# Side-chain changes in an antibody Fv directed at a DUF1659 protein

The target was a DUF1659 domain-containing protein from Eubacteriales, or possibly one domain of it: MPVQAMGETSRIRLQFVESRDQEGKEKLSSRSYSNLKPQADDQAVYNVAATIIGLQEKEAKTITRIDEKELVEE

The starting binder was an antibody Fv: VH: QITLKESGPTLVKPTQTLTLTCTFSGFSLSTGPIFLSWIRQPPGKALEWLASILFDIVLGNNPSLKSRLTVTKDTSKNQVVLTMTNMDPVDTATYYCARVRRLPDNVLLMDVWGQGTLVTVSS VL: DIQMTQSPSSLSTSVGDRVTITCRASQGNSKSRAWYQQKPGKAPKLLIYAASTLQSGVASRFSGSGSGTDFTFTISSLQPEDVATYFCQQEYVLPYTFGQGTKLEIK

Predicted starting complex, target first:
């Protein structure tokens, strides 16, 4: 039976530097922004992420797009 | 031609929920560097930013305001809706929606504003 | 939050005069600063963004300058139609914050 994808969801995860200890090791935090349409292209997603990063003072470490889908057998 | 227009009730009683609609034309919120903000101005006072909708993501002001706000969009109607719960007389203000354009180097500008709608919160 | 303090709060001067309004941010750098004109009963109109860039369609007598925390808005030669309240804004850090306004009148 062929397998198909169902239940696609997408979100943005941003990592920020919260602090650095005495040895310079970074303590990171994450913020997630849900409700992205799965069909959004990566440039649109990046533009949203860059806007959010530019409107706050913490140093951004990563921009991650997370796509999830369930694989089911027909 | 780019336009925005706020619509909704002009008088609300304390504790009620306010619903305002921004109807826009001449641009799209579906992709790209354009998004929409809600700003208010109490009579004789400074402007206060309430929230912005970027794509489907909402950014809001401080936690006490953010908890009272819901911002949604309906792309089929070219509308963005602000809902604000538990209205109080201090929320009396002119409410605006404005188009925000993101330029290179994250330069943001509110280049087109609606005419505004005065909402009075009174018993 | 970044506090925006304008000076003066009101100003009365003559047609043809140079007008200077200042805006001080409690912190921040020279990026993402704007100036708006607002006439009674009307929405704000963007004049200047990025501290010194003139918005399209805005008269050249308007200008802005500054860096760090101190910013200046200038009307080189006041015209009758410039009677309004003027606001500075920062959009560097959320929440966006605005100055309290400077009311400009003609003697």
């Amino acid at each position: 039976m062929p397998v198909q994808a169902m239940g696609e969801t997408s979100r943005i995860r941003l990592q920020f530097v919260e602090s650095r200890d005495q040895e310079g090791k970074e303590k990171l935090s994450s913020r997630s922004y849900s409700n992205l349409k799965p069909q959004a292209d990566d440039q649109a997603v990046y533009n949203v992420a860059a806007t959010i990063i530019g409107l706050q003072e913490k140093e951004a470490k990563t921009i991650t797009r997370i796509d999830e889908k369930e694989l089911v057998e027909e | 031609q780019i336009t925005l227009k706020e619509s909704g009730p002009t008088l609300v009683k304390p504790t009620q929920t306010l619903t305002l609609t921004c109807t826009f034309s001449g641009f799209s919120l579906s992709t790209g560097p354009i998004f929409l903000s809600w700003i208010r101005q109490p009579p004789g006072k400074a402007l206060e930013w309430l929230a912005s909708i970027l794509f489907d993501i909402v950014l809001g002001n401080n936690p006490s305001l953010k908890s009272r706000l819901t911002v949604t969009k309906d792309t089929s109607k070219n509308q963005v809706v602000l809902t604000m719960t538990n209205m109080d007389p201090v929320d009396t203000a002119t409410y605006y929606c404005a188009r925000v354009r993101r330029l290179p180097d994250n330069v943001l500008l509110m280049d087109v504003w609606g005419q505004g709608t005065l909402v009075t919160v009174s018993s | 939050d970044i506090q925006m303090t304008q000076s003066p709060s009101s100003l009365s001067t003559s047609v043809g005069d140079r007008v200077t309004i200042t805006c001080r941010a409690s912190q921040g750098n020279s990026k993402s600063r704007a100036w708006y004109q607002q006439k009674p009963g009307k929405a704000p109109k963007l004049l200047i963004y990025a501290a010194s860039t003139l918005q399209s369609g805005v008269a050249s007598r308007f200008s802005g300058s500054g860096s760090g925390t101190d910013f200046t808005f200038t009307i080189s030669s006041l015209q009758p139609e410039d009677v309004a309240t003027y606001f500075c804004q920062q959009e560097y850090v959320l929440p966006y914050t605005f100055g309290q306004g400077t009311k400009l009148e003609i003697k």

The site combined a helical stretch of the target (Ala44, Asn47, Val48, Ala50, Thr51, Ile52, Gly54 and Leu55) with the strand residue Tyr33 and nearby loops (Ser34 to Lys37, Ala40, Gln56 and Glu57). It thus offered small and aliphatic side chains interspersed with polar groups.

HC and LC mark the binder's heavy and light chains, each numbered sequentially rather than by an antibody convention. All structures and outcomes came from computational prediction, and none from an assay. Each round was compared with the incumbent, the best design up to that point.

## Round 1: LC p.Val93Leu + p.Leu94Trp

The calculation disfavored this pair. Both changes enlarged adjacent hydrophobic residues in CDR-L3. Neither the starting design nor the variant could be placed reliably on the target, so no contact explained the result.

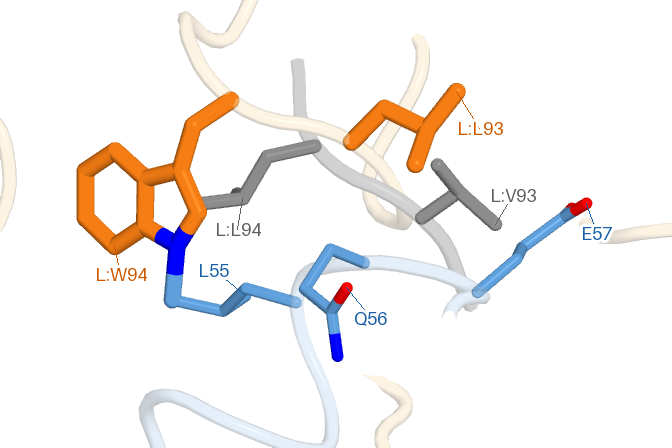
LC p.Val93Leu + p.Leu94Trp is shown near target Leu55, Gln56 and Glu57, with old side chains in gray, new ones in orange and target residues in blue. Throughout, dashed lines are the polar contacts of just the one model drawn; a bond that most other predictions lack is treated as absent in the text.

## Round 2: HC p.Arg102Leu + LC p.Tyr92Met

Predicted binding was reduced. CDR-H3 lost a positive charge, and CDR-L3 exchanged an aromatic ring for a flexible thioether. The binding geometry remained uncertain, and the starting design was kept.

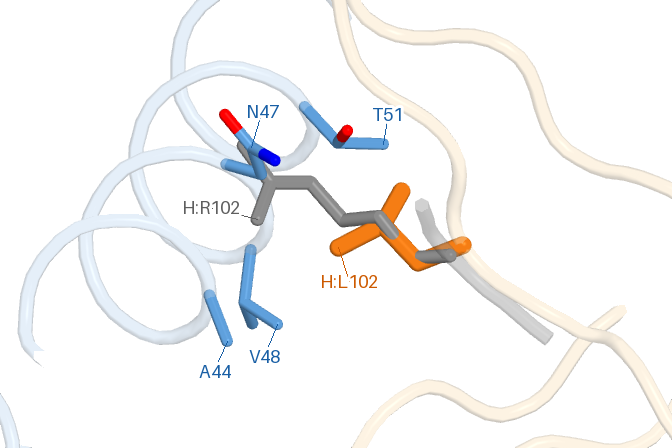
HC p.Arg102Leu is shown with target Ala44, Asn47, Val48 and Thr51, the old binder superposed on the new pose.

## Round 3: HC p.Arg102Asn + HC p.Asn106Tyr + LC p.Val93Arg

These three changes were also disfavored by the calculation. They removed a charge from CDR-H3, added an aromatic ring to that loop and put a charge into CDR-L3. Without a dependable model of the complex, the cause stayed unknown.

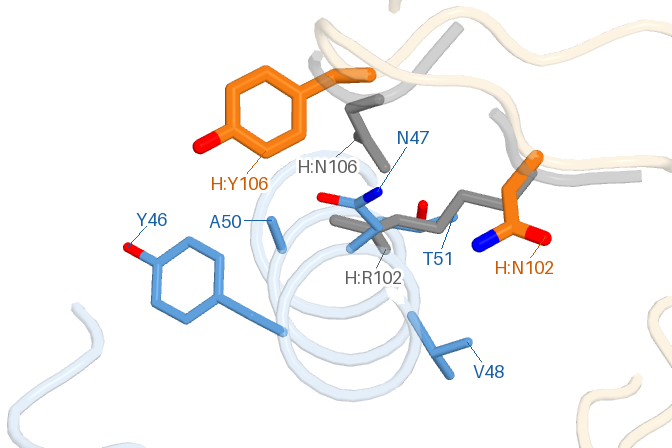
HC p.Arg102Asn + p.Asn106Tyr appears beside target Tyr46, Asn47, Val48, Ala50 and Thr51, with the old binder overlaid on the new pose.

## Round 4: HC p.Phe55Ile + LC p.Gln27Lys + LC p.Tyr92Phe

This combination reduced predicted binding. CDR-H2 lost an aromatic ring, CDR-L1 gained a positive charge and CDR-L3 lost a hydroxyl. Again the Fv had no settled orientation from which to read contacts.

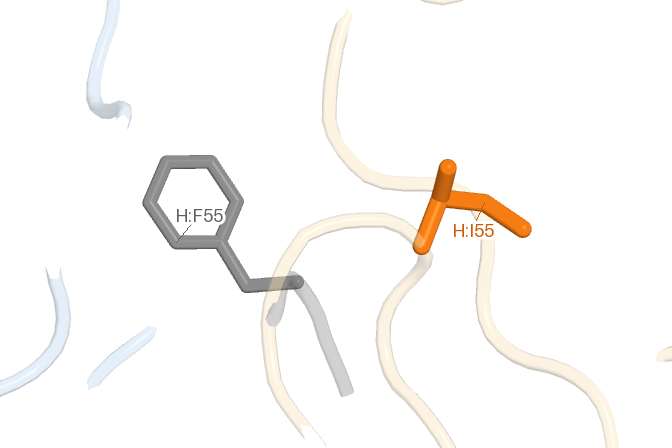
HC p.Phe55Ile is shown with the old binder superposed on the new pose and no target residue near enough to draw.

## Round 5: HC p.Asp56Ser + LC p.Val93Ala

The calculation favored the incumbent over this variant. The changes removed a carboxylate from CDR-H2 and trimmed a hydrophobic side chain in CDR-L3. The interface was still too uncertain to interpret, and the starting design stayed in place.

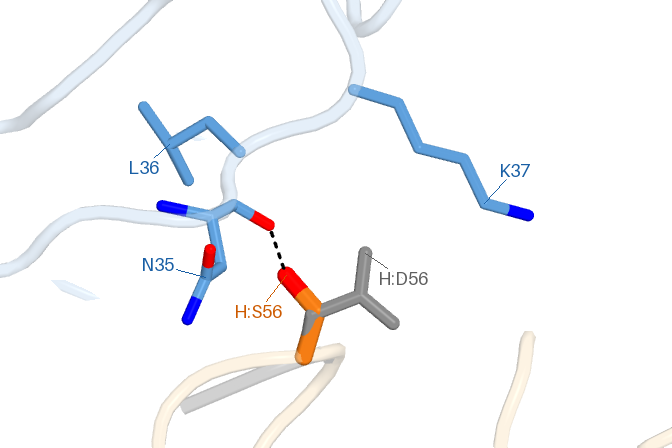
HC p.Asp56Ser is shown beside target Asn35, Leu36 and Lys37.

## Round 6: HC p.Pro33Asn + HC p.Gly60Asp + LC p.Tyr92Arg

Predicted binding improved, and the Fv now adopted a defined pose. HC Asn33 in CDR-H1 rested against target Asn47. LC Arg92 in CDR-L3 formed a hydrogen bond to the backbone of target Gly54, while HC Asp60 in CDR-H2 made no consistent contact with the target.

Backbone carbonyls near the end of a helix often lack partners, so a long donor such as arginine plausibly suited this spot. Replacing proline and glycine may also have altered the loop conformations. No single change could be credited, and all three entered the new incumbent.

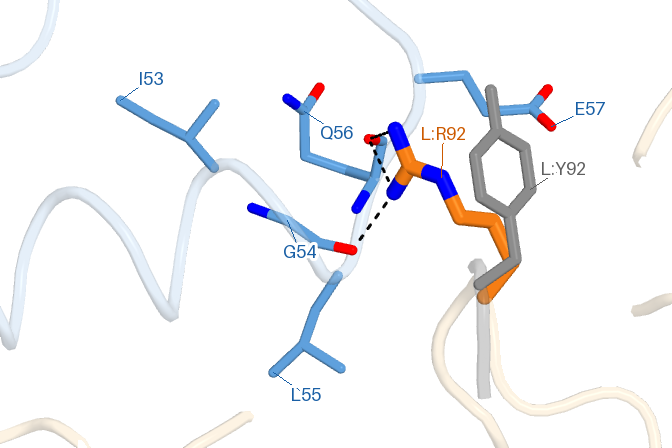
LC p.Tyr92Arg is shown with target residues Ile53 to Glu57.

## Round 7: HC p.Asp56Glu + HC p.Ile57Met + LC p.Arg92Trp

This set was disfavored by the calculation. In CDR-H2, HC Asp56 had hydrogen-bonded to the backbone of target Lys37, whereas the longer glutamate formed a salt bridge with that lysine. HC Met57 kept isoleucine's contact with target Tyr33 but exchanged Leu36 for Ile12 and Val48, and HC Leu59 gained target Ile52. LC Trp92 lost the hydrogen bond to target Gly54 and only grazed the stretch from there to Glu57.

The new packing and charge pairing apparently did not repay the loss of two hydrogen bonds to the target backbone. The changes were discarded.

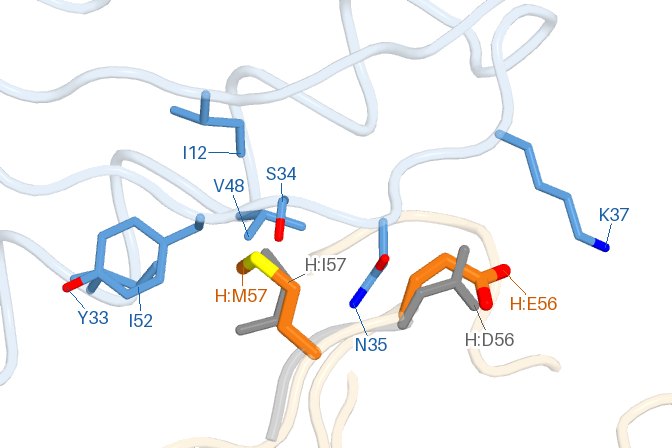
HC p.Asp56Glu + p.Ile57Met is shown among target Ile12, Tyr33, Ser34, Asn35, Lys37, Val48 and Ile52.

## Round 8: LC p.Val93Ser

Predicted binding fell sharply. LC Val93 had lain against target Glu57, and with serine the complex could no longer be modelled with confidence. Because the change was made alone, the loss belonged to this position. Valine's branched, nonpolar side chain probably supplied packing or loop support that the smaller, polar serine could not.

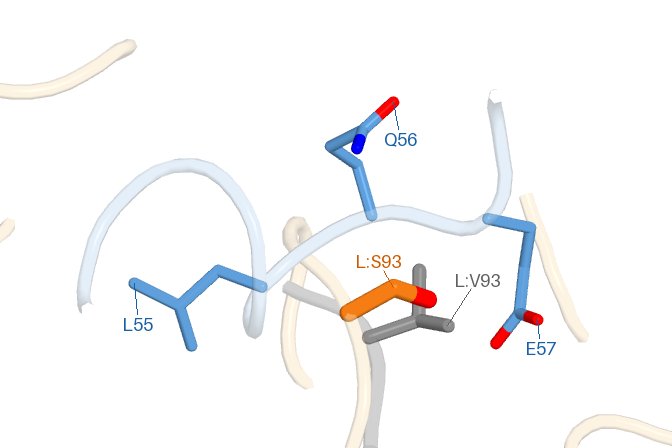
LC p.Val93Ser is shown near target Leu55, Gln56 and Glu57.

## Round 9: HC p.Arg102Gln

The calculation strongly disfavored this change. HC Arg102 in CDR-H3 had packed against target Ala50 and Thr51 and hydrogen-bonded to the latter. With the shorter, neutral glutamine, the pose became unreliable. In this version of the loop, arginine's reach or charge seemed to help hold the Fv on the helix, and the incumbent stood.

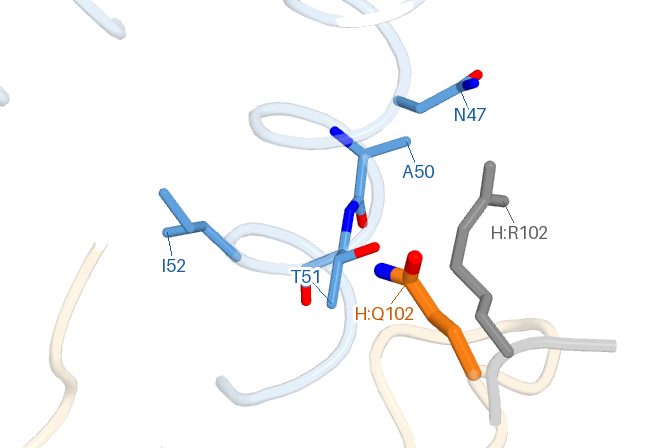
HC p.Arg102Gln appears with target Asn47, Ala50, Thr51 and Ile52, the variant superposed on the earlier design's pose.

## Round 10: LC p.Tyr96Trp

Tryptophan improved predicted binding. Both the old and new rings at this CDR-L3 position contacted target Leu55, and the larger indole may have covered the leucine more fully. Elsewhere, HC Ile57 gained a contact with target Val48, while the backbone of HC Gly32 lost its hydrogen bond to target Thr51. The change was carried forward.

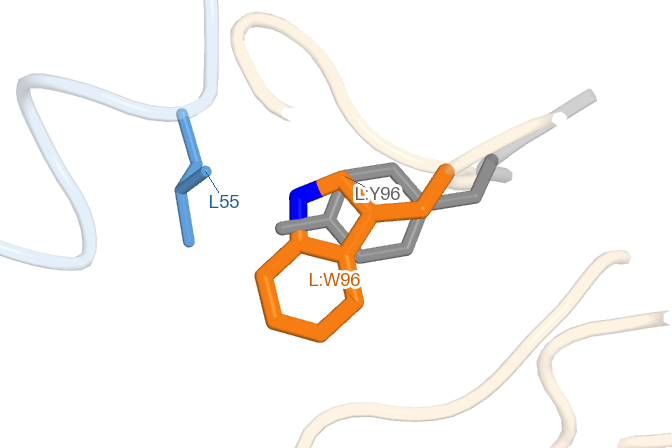
LC p.Tyr96Trp is shown beside target Leu55.

## Round 11: HC p.Arg102Gln + p.Leu108Asn

The calculation favored this CDR-H3 pair, which joined the incumbent. HC Gln102 stayed against target Thr51 and hydrogen-bonded to its backbone. HC Leu108 had packed against target Thr51 and Leu55, whereas asparagine only brushed Gly54 and Leu55.

The neighboring loops adjusted. HC Gly32 recovered its backbone hydrogen bond to target Thr51, HC Phe35 reached target Leu55, and HC Leu54 reached target Ile52. In exchange, the backbone of HC Thr31 lost a hydrogen bond to target Asn47, and HC Ile57 left target Val48.

The same glutamine had been strongly disfavored in round 9, so its effect depended on context. Removing the leucine may have let the other loops settle onto the helix. However, LC Trp96 had also arrived since then, and HC Asn108 was never tested alone.

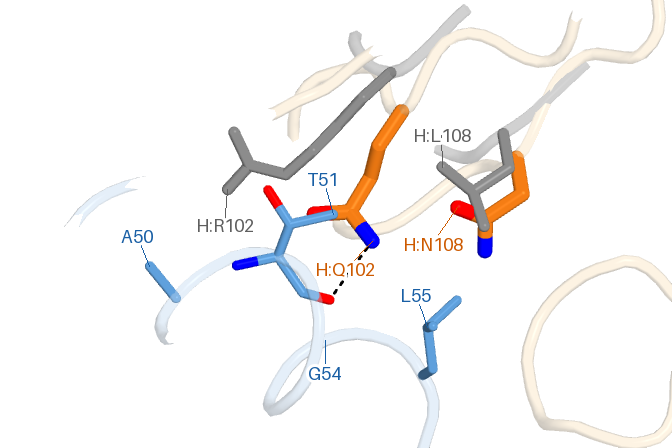
HC p.Arg102Gln + p.Leu108Asn is shown with target Ala50, Thr51, Gly54 and Leu55, the old binder overlaid on the new pose.

## Round 12: HC p.Gly32Ala + p.Phe35Leu

These CDR-H1 changes greatly reduced predicted binding. HC Ala32 lacked glycine's backbone hydrogen bond to target Thr51, and HC Leu35 kept target Leu55 but no longer reached Thr51. HC Leu54 also lost target Ile52, and HC Asp56 lost its bond to the backbone of target Lys37. The spread of losses into CDR-H2 suggested a shift in how the heavy chain sat, for which either change could have been responsible.

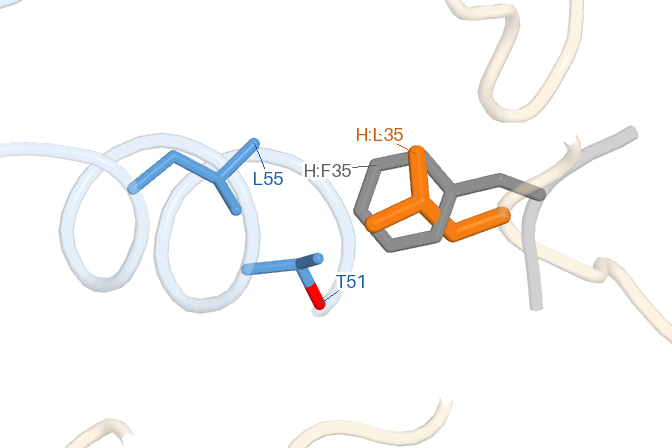
HC p.Phe35Leu is shown with target Thr51 and Leu55.

## Round 13: LC p.Thr53Ser + p.Val93Ser

The two serines were disfavored by the calculation. LC position 53, in CDR-L2, had no lasting target contact before or after. LC Val93 had packed along target Leu55, Gln56 and Glu57, and serine replaced this with a hydrogen bond to Glu57, a residue that LC Arg92 now also touched. Read alongside round 8, the result suggested that valine's packing was worth more than the new polar contact.

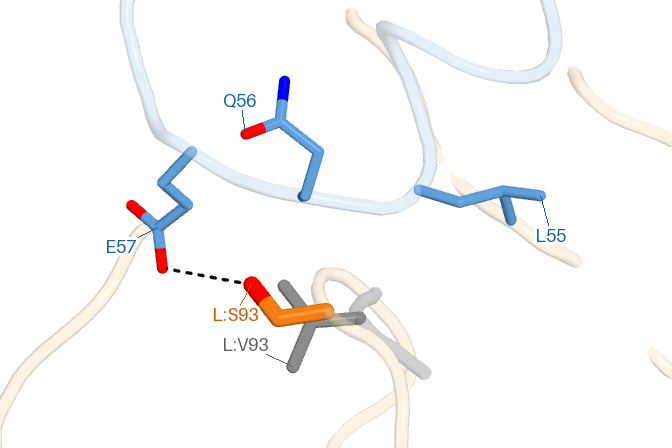
LC p.Val93Ser appears alongside target Leu55, Gln56 and Glu57.

## Round 14: HC p.Gly32Ser + p.Phe55His + p.Asp56Ile

Predicted binding was much reduced. HC Ser32 kept the backbone hydrogen bond to target Thr51 and added contacts with Asn47 and Val48. HC Phe55, however, had occupied a nonpolar patch formed by target Leu36, Ala40 and Val48, and the more polar histidine merely skimmed Lys37.

HC Ile56, whose side chain cannot form hydrogen bonds, gave up aspartate's hold on target Leu36 and Lys37 for a marginal contact with Asn35. HC Leu54 lost target Ile52 as well. The contacts pointed to CDR-H2 as the likelier source of the loss, although the changes were not separated.

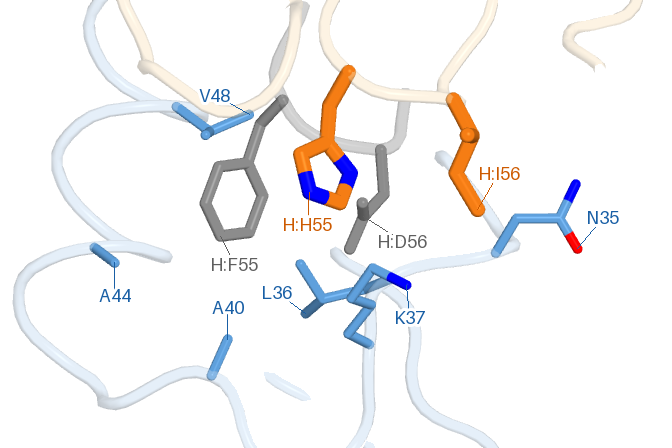
HC p.Phe55His + p.Asp56Ile is shown among target Asn35, Leu36, Lys37, Ala40, Ala44 and Val48.

## Round 15: HC p.Gly32Ala + LC p.Trp96Phe

The calculation heavily disfavored this pair. LC Phe96 still contacted target Leu55, but HC Ala32 again lost the hydrogen bond to target Thr51. HC Phe55 left target Leu36 and Ala40, and HC Asp56 lost its bond to the backbone of target Lys37.

Several gains did not compensate: HC Leu59 met target Ile52, HC Asp60 formed a salt bridge with target Arg31, and HC Gln102 added a hydrogen bond to target Thr51. Both alanine variants lost the same bonds at HC positions 32 and 56, suggesting that the methyl group disturbed the fit. Size alone seemed an incomplete explanation, since serine had preserved the bond at position 32.

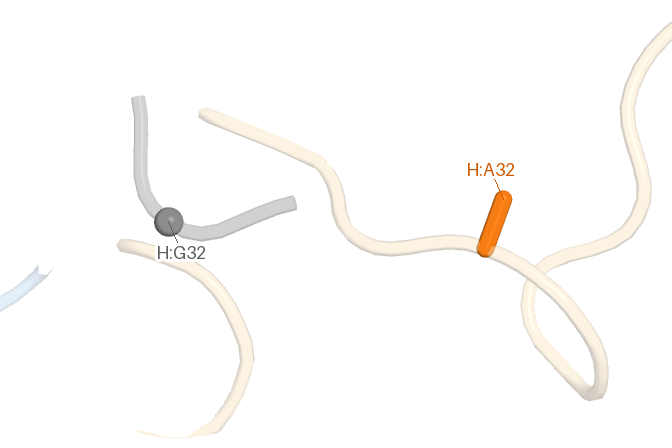
HC p.Gly32Ala is shown with the old binder overlaid on the new pose and no target residue within drawing range.

## The resulting design

The best design overall was the incumbent from round 11: VH: QITLKESGPTLVKPTQTLTLTCTFSGFSLSTGNIFLSWIRQPPGKALEWLASILFDIVLDNNPSLKSRLTVTKDTSKNQVVLTMTNMDPVDTATYYCARVRQLPDNVNLMDVWGQGTLVTVSS VL: DIQMTQSPSSLSTSVGDRVTITCRASQGNSKSRAWYQQKPGKAPKLLIYAASTLQSGVASRFSGSGSGTDFTFTISSLQPEDVATYFCQQERVLPWTFGQGTKLEIK

It carried HC p.Pro33Asn + p.Gly60Asp + p.Arg102Gln + p.Leu108Asn and LC p.Tyr92Arg + p.Tyr96Trp. Its predicted binding was greatly improved over the start, although the modelled interface was only moderately confident.

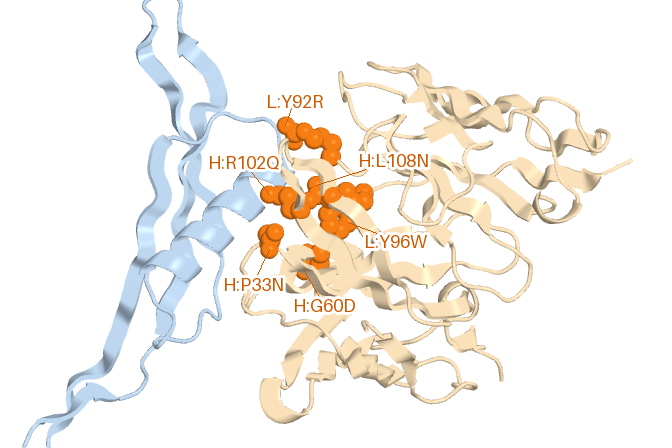
The whole final complex is shown with the target in pale blue, the binder in pale orange and side chains that differ from the start as orange spheres.

## What the target asked of a binder

The predictions favored nonpolar cover over two regions. Target Leu55 was surrounded by HC Phe35 and LC Val93, Leu94 and Trp96. Single changes gave the clearest evidence here, supporting valine over serine at LC 93 and tryptophan over tyrosine at LC 96. In the second region, HC Leu54, Phe55, Ile57 and Leu59 covered target Tyr33, Leu36, Ala40, Val48 and Ile52.

The favored design also placed hydrogen-bond partners against the target backbone: a short carboxylate at HC 56 for Lys37, an amide at HC 102 for Thr51, arginine at LC 92 for Gly54, and the main chain of LC Leu94 for Leu55. HC Gly32 used its own backbone to bond to target Thr51, and HC Asn106 lay against target Gly54. Glutamine at HC 102 was favored only in the presence of HC Asn108 and LC Trp96.

The calculations argued against serine at LC 93. With less certainty, because the changes came in groups, they also argued against replacing HC Gly32 or Asp56, shrinking the aromatic residues at HC 35, HC 55 and LC 96, or putting tryptophan at LC 92. Variants that gained a salt bridge while losing hydrogen bonds to the target backbone were disfavored.